Mutating a minibinder against a bacterial YqgE/AlgH family protein

A lysine sits among phenylalanines and a leucine on one strand of a bacterial YqgE/AlgH family protein, a positive charge in an otherwise greasy stretch. That strand is part of the target site for an 85-residue minibinder. All structures and binding effects here are computed, and none is measured.

Target sequence: MRASSSETSSGSDSLAGSLLLAHPSLKEATFRRTAILLSNHDAEGAMGVVLNRPMRRVLSELGGDFALGPLAKVPLFCGGPVEPRQLLLCAWRPHTDQDGFKLFFGVSPEKATELVGEADVHLRAFLGYAGWTGGQLESELARETWVVSDLVPDLLTQTADEGLWRHVLGGIDPHWKLMAGEPDEPSRN

Starting binder: GPPKYLRLIIEKSNGVEIEHEYDANAQLTPKRSKDGDPILVVSDKDGNVLRTFTISDGVLAVKVSYPGEEPVNILDYIQEEVRKL

Backbone model:
Amino acid sequence: MRASSSETSSGSDSLAGSLLLAHPSLKEATFRRTAILLSNHDAEGAMGVVLNRPMRRVLSELGGDFALGPLAKVPLFCGGPVEPRQLLLCAWRPHTDQDGFKLFFGVSPEKATELVGEADVHLRAFLGYAGWTGGQLESELARETWVVSDLVPDLLTQTADEGLWRHVLGGIDPHWKLMAGEPDEPSRN
Amino acid sequence: GPPKYLRLIIEKSNGVEIEHEYDANAQLTPKRSKDGDPILVVSDKDGNVLRTFTISDGVLAVKVSYPGEEPVNILDYIQEEVRKL
Repeated sequence: MRASSSETSSGSDSLAGSLLLAHPSLKEATFRRTAILLSNHDAEGAMGVVLNRPMRRVLSELGGDFALGPLAKVPLFCGGPVEPRQLLLCAWRPHTDQDGFKLFFGVSPEKATELVGEADVHLRAFLGYAGWTGGQLESELARETWVVSDLVPDLLTQTADEGLWRHVLGGIDPHWKLMAGEPDEPSRN
Repeated sequence: GPPKYLRLIIEKSNGVEIEHEYDANAQLTPKRSKDGDPILVVSDKDGNVLRTFTISDGVLAVKVSYPGEEPVNILDYIQEEVRKL
């Protein structure tokens, strides 16, 4: 006999460092089929970057201090609708001797230059970010707008578009894999 | 020369570390939220709040690295200062 206890997550656990995956039924164009990495989550709100909206451009195309130099080929992503001209340099380094990652959010160009030289580090430039006011993310979670996931070891070796969303979602539950493959206009029964 | 930023590093029980950078003149102030939770407030040199961080149960360390210095875990300091409030 298999017994499972129903247990809801309680308390004020922060989701900073987790992924939010748009539920397949989310049709809103800004966030449909997005994977969002949260940098901060507390009672005052949340902030993150959309990982899977590449701009197919590199940082040098912004000109200025980035036109020539060690960060010139860093890929650009649309990070979200808030402050769409704000540049955020973010990086990921997997731990070598345990599960997990070191995440770098909004680092200086000097720090980014140190990181870009490391073989296991992935560095991306985001224009804009996703933001939630106090209570907003919790309300959206209660409505199942987002599926929460831990970071997966192969997060950054996948394609950096809707394929990433499909990959992570499908790894959670076979049900999500079927729904993640549906066309833009979901079929009725 | 030494870096002009302080680094704030939050280590979580799930193996995630999160690093933020601020101007080295930023101020770090332990406070209590309106809900009673311990928080760390980051302000610029003029006192404008830049960010707040809630110190939840899953936070194992809060490390600060000033330019030219090794990171120092200030979690116990934060909790002690909040106790005084």

In the starting model, the binder's second strand pairs with the target's backbone from F101 to F105, and binder E17 and E19 form salt bridges with that lysine, K102. Each mutant is made from the running best, initially this design.

K to I at position 12, E to K at 21 and S to T at 56 are evaluated together, and the predicted effect on binding is unfavorable. No reliable pose emerges. Isoleucine cannot make binder K12's hydrogen bonds to the backbone of target S14 and A16, and a lysine at 21 might repel target K111.

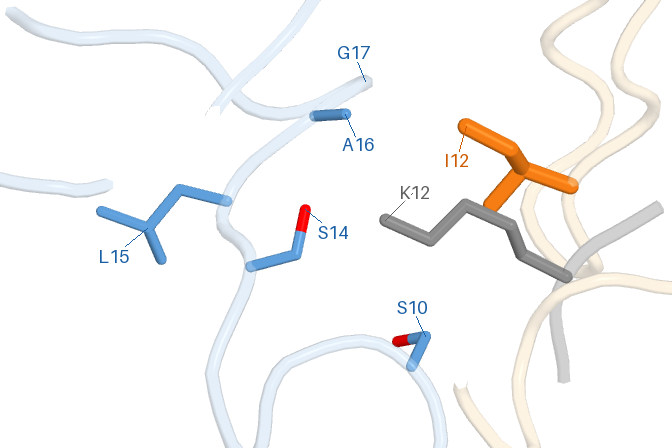
K to I at position 12 near target S14 and A16, with the old side chain gray, the new one orange and target residues blue. Only one of the repeated predictions is pictured each time, with dashes for its possible hydrogen bonds; the discussion ignores those that don't recur across predictions.

A mutant with K to T at position 12, E to S at 21 and R to V at 51 is predicted to bind less strongly than the running best. Its placement is uncertain too. Binder E21 normally hydrogen-bonds to target S108 and rests against V107 and K111, a span serine may be too short to cover.

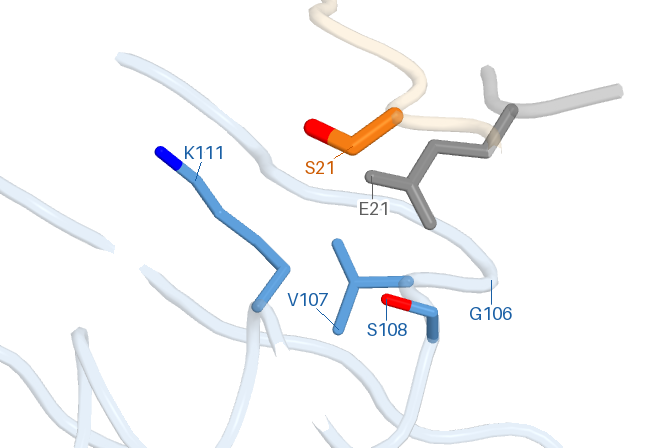
E to S at position 21, with target V107, S108 and K111.

Predicted binding after I to V at position 9, E to V at 19 and E to W at 21 is worse than that of the running best. The model cannot settle on a pose, but neither hydrophobic replacement on the second strand can supply a glutamate's charge near target K102 and K111.

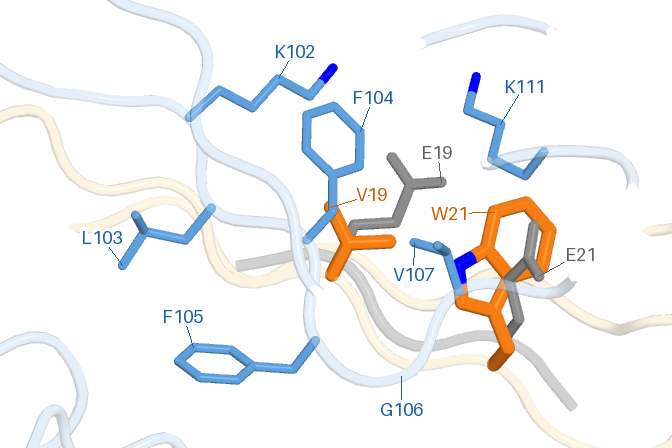
E to V at position 19 and E to W at 21, with target K102 through V107 and K111.

When E to D at position 19, R to L at 51 and S to A at 56 are introduced, the modelled complex is weaker. Aspartate keeps the charge but is a carbon shorter, so reach toward target K102 may matter. With no dependable pose and two other mutations, that is tentative.

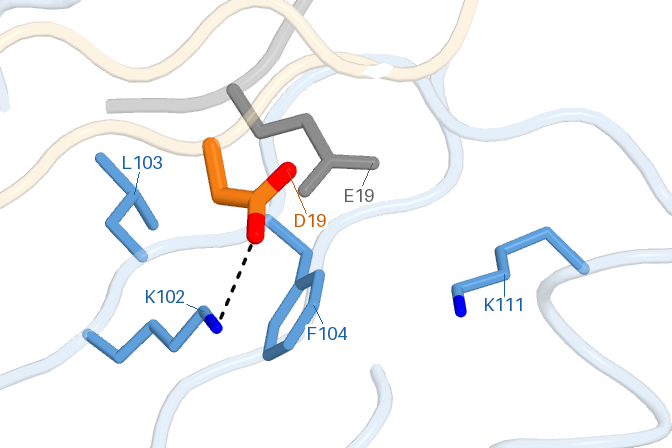
E to D at position 19, with target K102, F104 and K111.

With F to Y at position 53, predicted binding goes up, and this mutant becomes the running best. The phenylalanine, on the binder's fifth strand, only grazes target N40 and D42, and the tyrosine holds no lasting contact. Neighboring binder T52 now rests on target D42, so the benefit may be indirect.

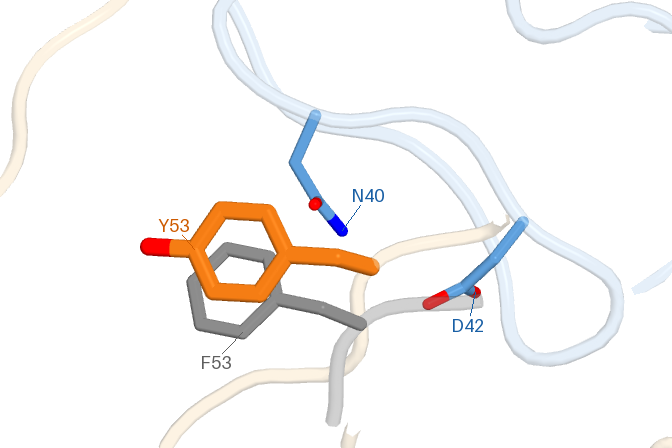
F to Y at position 53, with target N40 and D42.

For D to N at position 35, T to S at 52 and T to A at 54, the prediction is strongly favorable, and all three are carried forward. Binder N35 meets target A43, where the aspartate had no stable partner. Binder S52 hydrogen-bonds to target D42 and, through its backbone, to N40, while binder A54 touches the target only lightly, as the threonine did.

Binder K34, I39 and R51 also gain contacts with target E44, D42 and M47, respectively. Shedding negative charge and bulk plausibly lets the binder settle against this acidic patch, though no single mutation can take the credit.

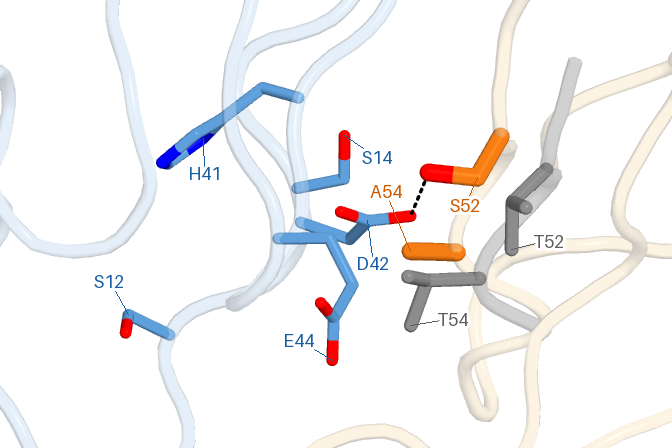
T to S at position 52 and T to A at 54, with target S14, H41, D42 and E44.

The mutant carrying K to R at position 12, E to N at 19 and N to E at 35 is expected to bind far less strongly than the running best. Binder R12 keeps the hydrogen bond to target A16 but not S14. Position 19 loses its salt bridge to target K102 and its backbone pairing with L103, and binder E35 scarcely reaches target A43.

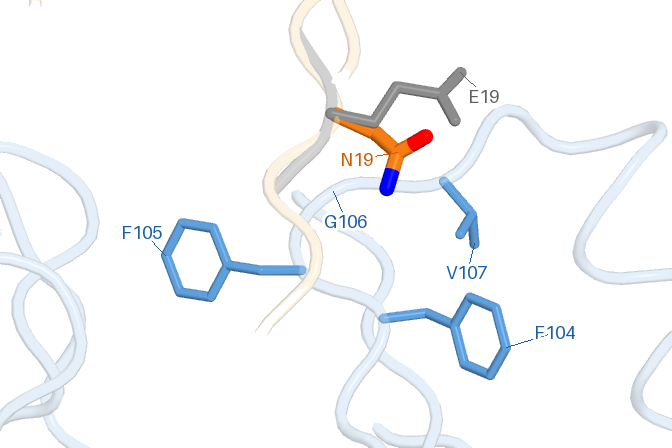
E to N at position 19, with the old binder laid onto the new pose beside target F104 through V107.

After G to Y at position 15, H to W at 20 and S to N at 52, computed binding is far worse. Binder Y15 adds contacts with target D99 and P153, binder W20 adds target S39, and position 52 keeps its hydrogen bonds. However, the pose shifts, and binder I18 trades target A16 and F105 for L103. The larger rings may push the second strand out of place.

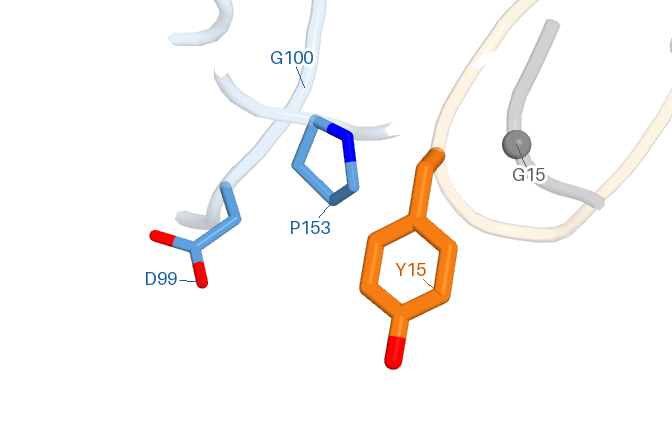
G to Y at position 15, with the old binder laid onto the new pose beside target D99, G100 and P153.

Introducing H to F at position 20, K to S at 34 and S to T at 52 leaves the predicted complex about as tight, so the running best stands. Binder F20 reaches target S39 as well as F105, binder S34 adds a hydrogen bond to target E44, and threonine preserves the bonds at 52. The extra contacts bring no clear net gain.

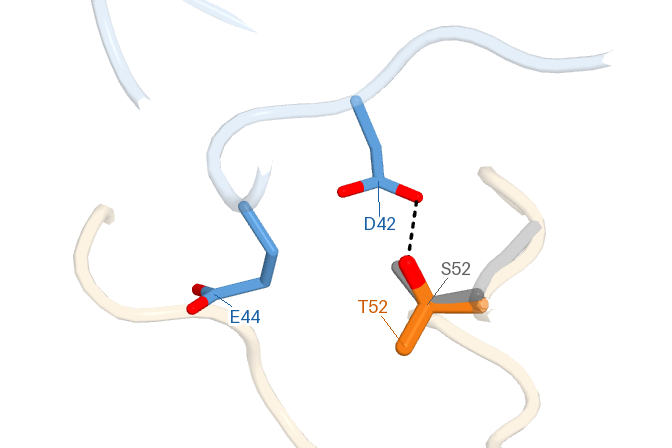
S to T at position 52, with target D42 and E44.

With E to M at position 19, I to R at 39 and S to R at 52, predicted binding drops sharply. Both arginines form salt bridges in the target's D42 and E44 patch, and methionine keeps the backbone pairing. Yet target K102 loses its salt bridges to both binder positions 17 and 19, which may outweigh the new ones.

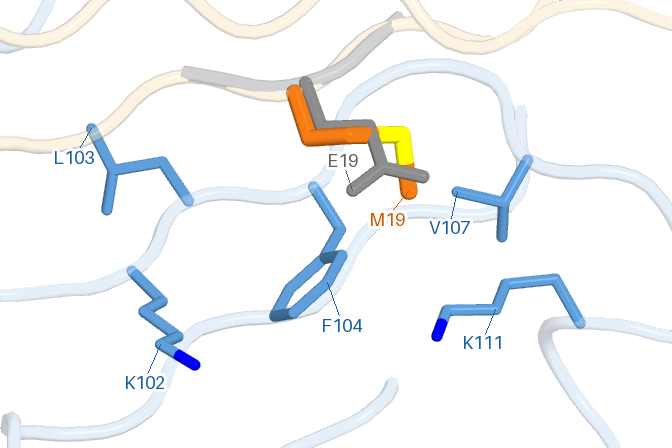
E to M at position 19, with target K102, F104 and K111.

G to L at position 58 is evaluated alone, and the computed verdict is neutral, so it is not kept. This binder loop position brushes target D13 as glycine and S10 as leucine, and seems too peripheral to matter much.

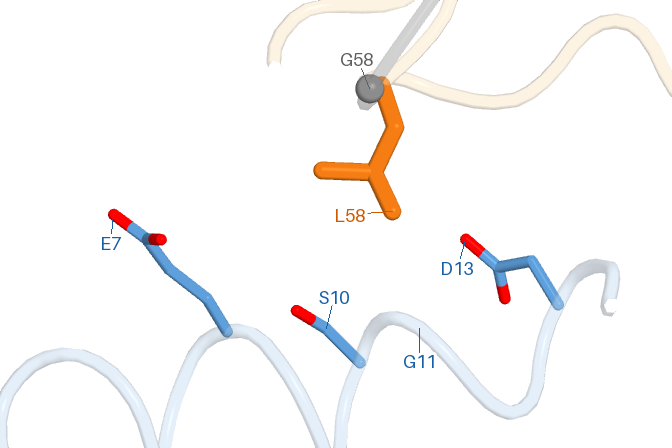
G to L at position 58, with target S10, G11 and D13.

A mutant combining R to K at position 7, I to V at 9 and K to R at 12 is predicted to bind far less strongly than the running best. Position 7 still puts a positive charge near target K111. Binder R12 bonds to the backbone of target S14 but not A16, and binder Y5 leaves target S108. Arginine again does only part of lysine's job, which may contribute.

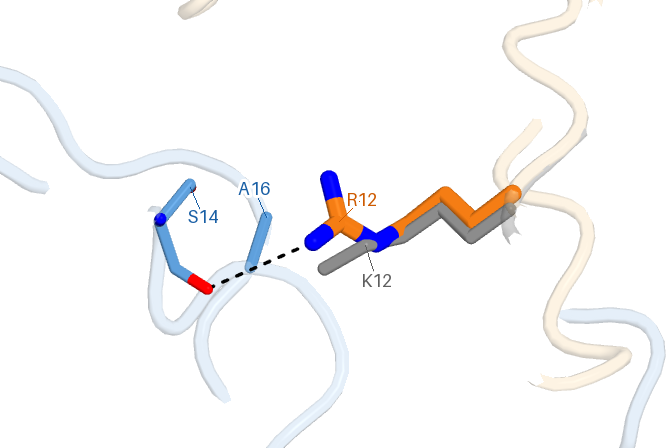
K to R at position 12, with target S14 and A16.

Modelled binding after H to F at position 20, Y to F at 53 and S to D at 56 is better, making this the running best. Binder F20 again adds target S39 to its contact with F105. The restored binder F53 lies against target N40, as the tyrosine by now does, and adds a backbone hydrogen bond to D42. Binder D56 sits against target G11, where serine only skimmed nearby residues, and binder R51 gains a hydrogen bond to target S39. F20 also appears in a neutral mutant, so the combination may be what counts.

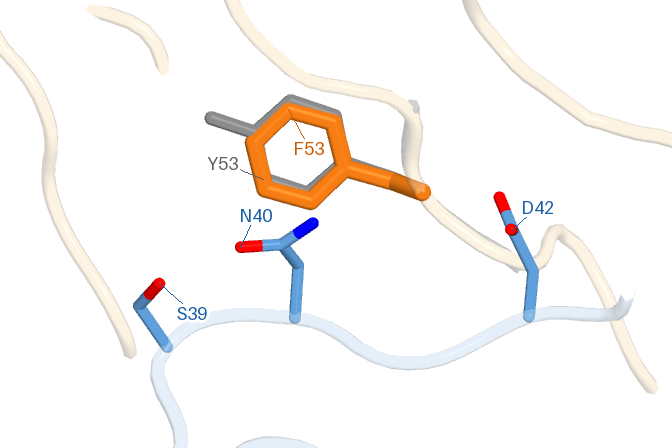
Y to F at position 53, with target S39, N40 and D42.

When V to H at position 16 is introduced, the predicted complex is about as tight, and valine stays. Histidine exchanges target L103 for G17, G100, F101 and L151, and hydrogen-bonds to F101 and D150. Binder G15 loses its backbone pairing with target F101, perhaps cancelling those gains.

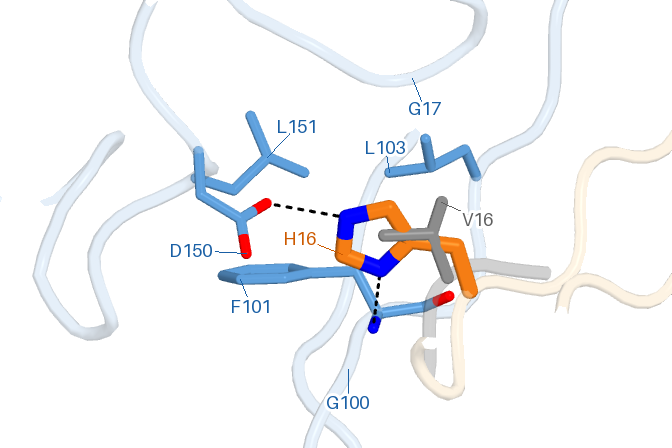
V to H at position 16, with target F101, L103, D150 and L151.

With N to W at position 35, predicted binding goes down. Tryptophan makes only glancing contact with target A43, where asparagine sat steadily, and binder S33 comes away from target E44. The large ring probably suits this loop poorly.

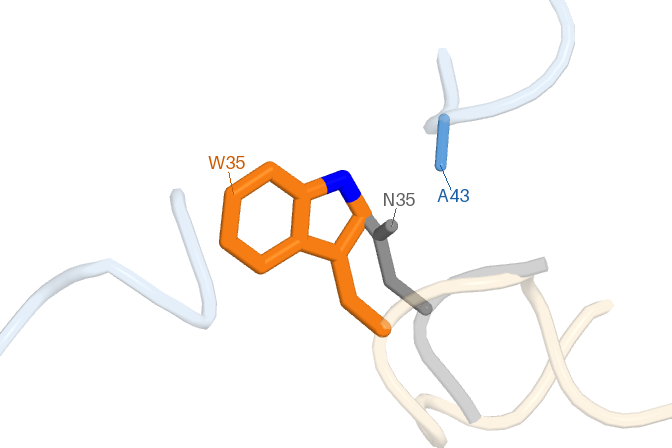
N to W at position 35, with target A43.

The best design overall is the mutant that brought in F20, F53 and D56. It has a confidently modelled interface and is predicted to bind far better than the start, from which it differs by F20, N35, S52, A54 and D56.

Final binder: GPPKYLRLIIEKSNGVEIEFEYDANAQLTPKRSKNGDPILVVSDKDGNVLRSFAIDDGVLAVKVSYPGEEPVNILDYIQEEVRKL

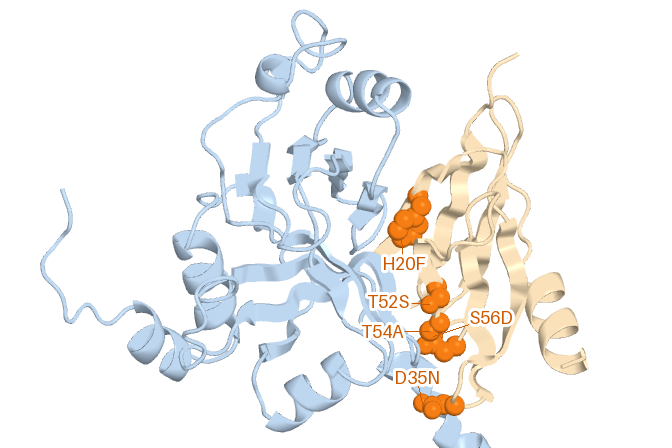
The whole final complex, with the target pale blue, the binder pale orange and side chains that differ from the start as orange spheres.

Against this target, the predictions favor a binder strand paired with target F101 through F105. It carries glutamates at 17 and 19 for target K102, another at 21 for S108 and K111, and hydrophobic side chains at 18 and 20 for L103 and F105. A lysine at binder position 12 holds the backbone of target S14 and A16. Along target N40 to E44, the favored combination is asparagine at binder position 35, a small hydroxyl side chain at 52, an aromatic ring at 53 and alanine at 54.

The predictions discourage replacing binder K12, E19 or E21, although each is only changed alongside other mutations. They also disfavor tryptophan at 35 and, less certainly, bulky rings at 15 and 20 together or arginines facing the acidic patch. New contacts tend not to help predicted binding when they come at the cost of strand pairing or the salt bridges to target K102.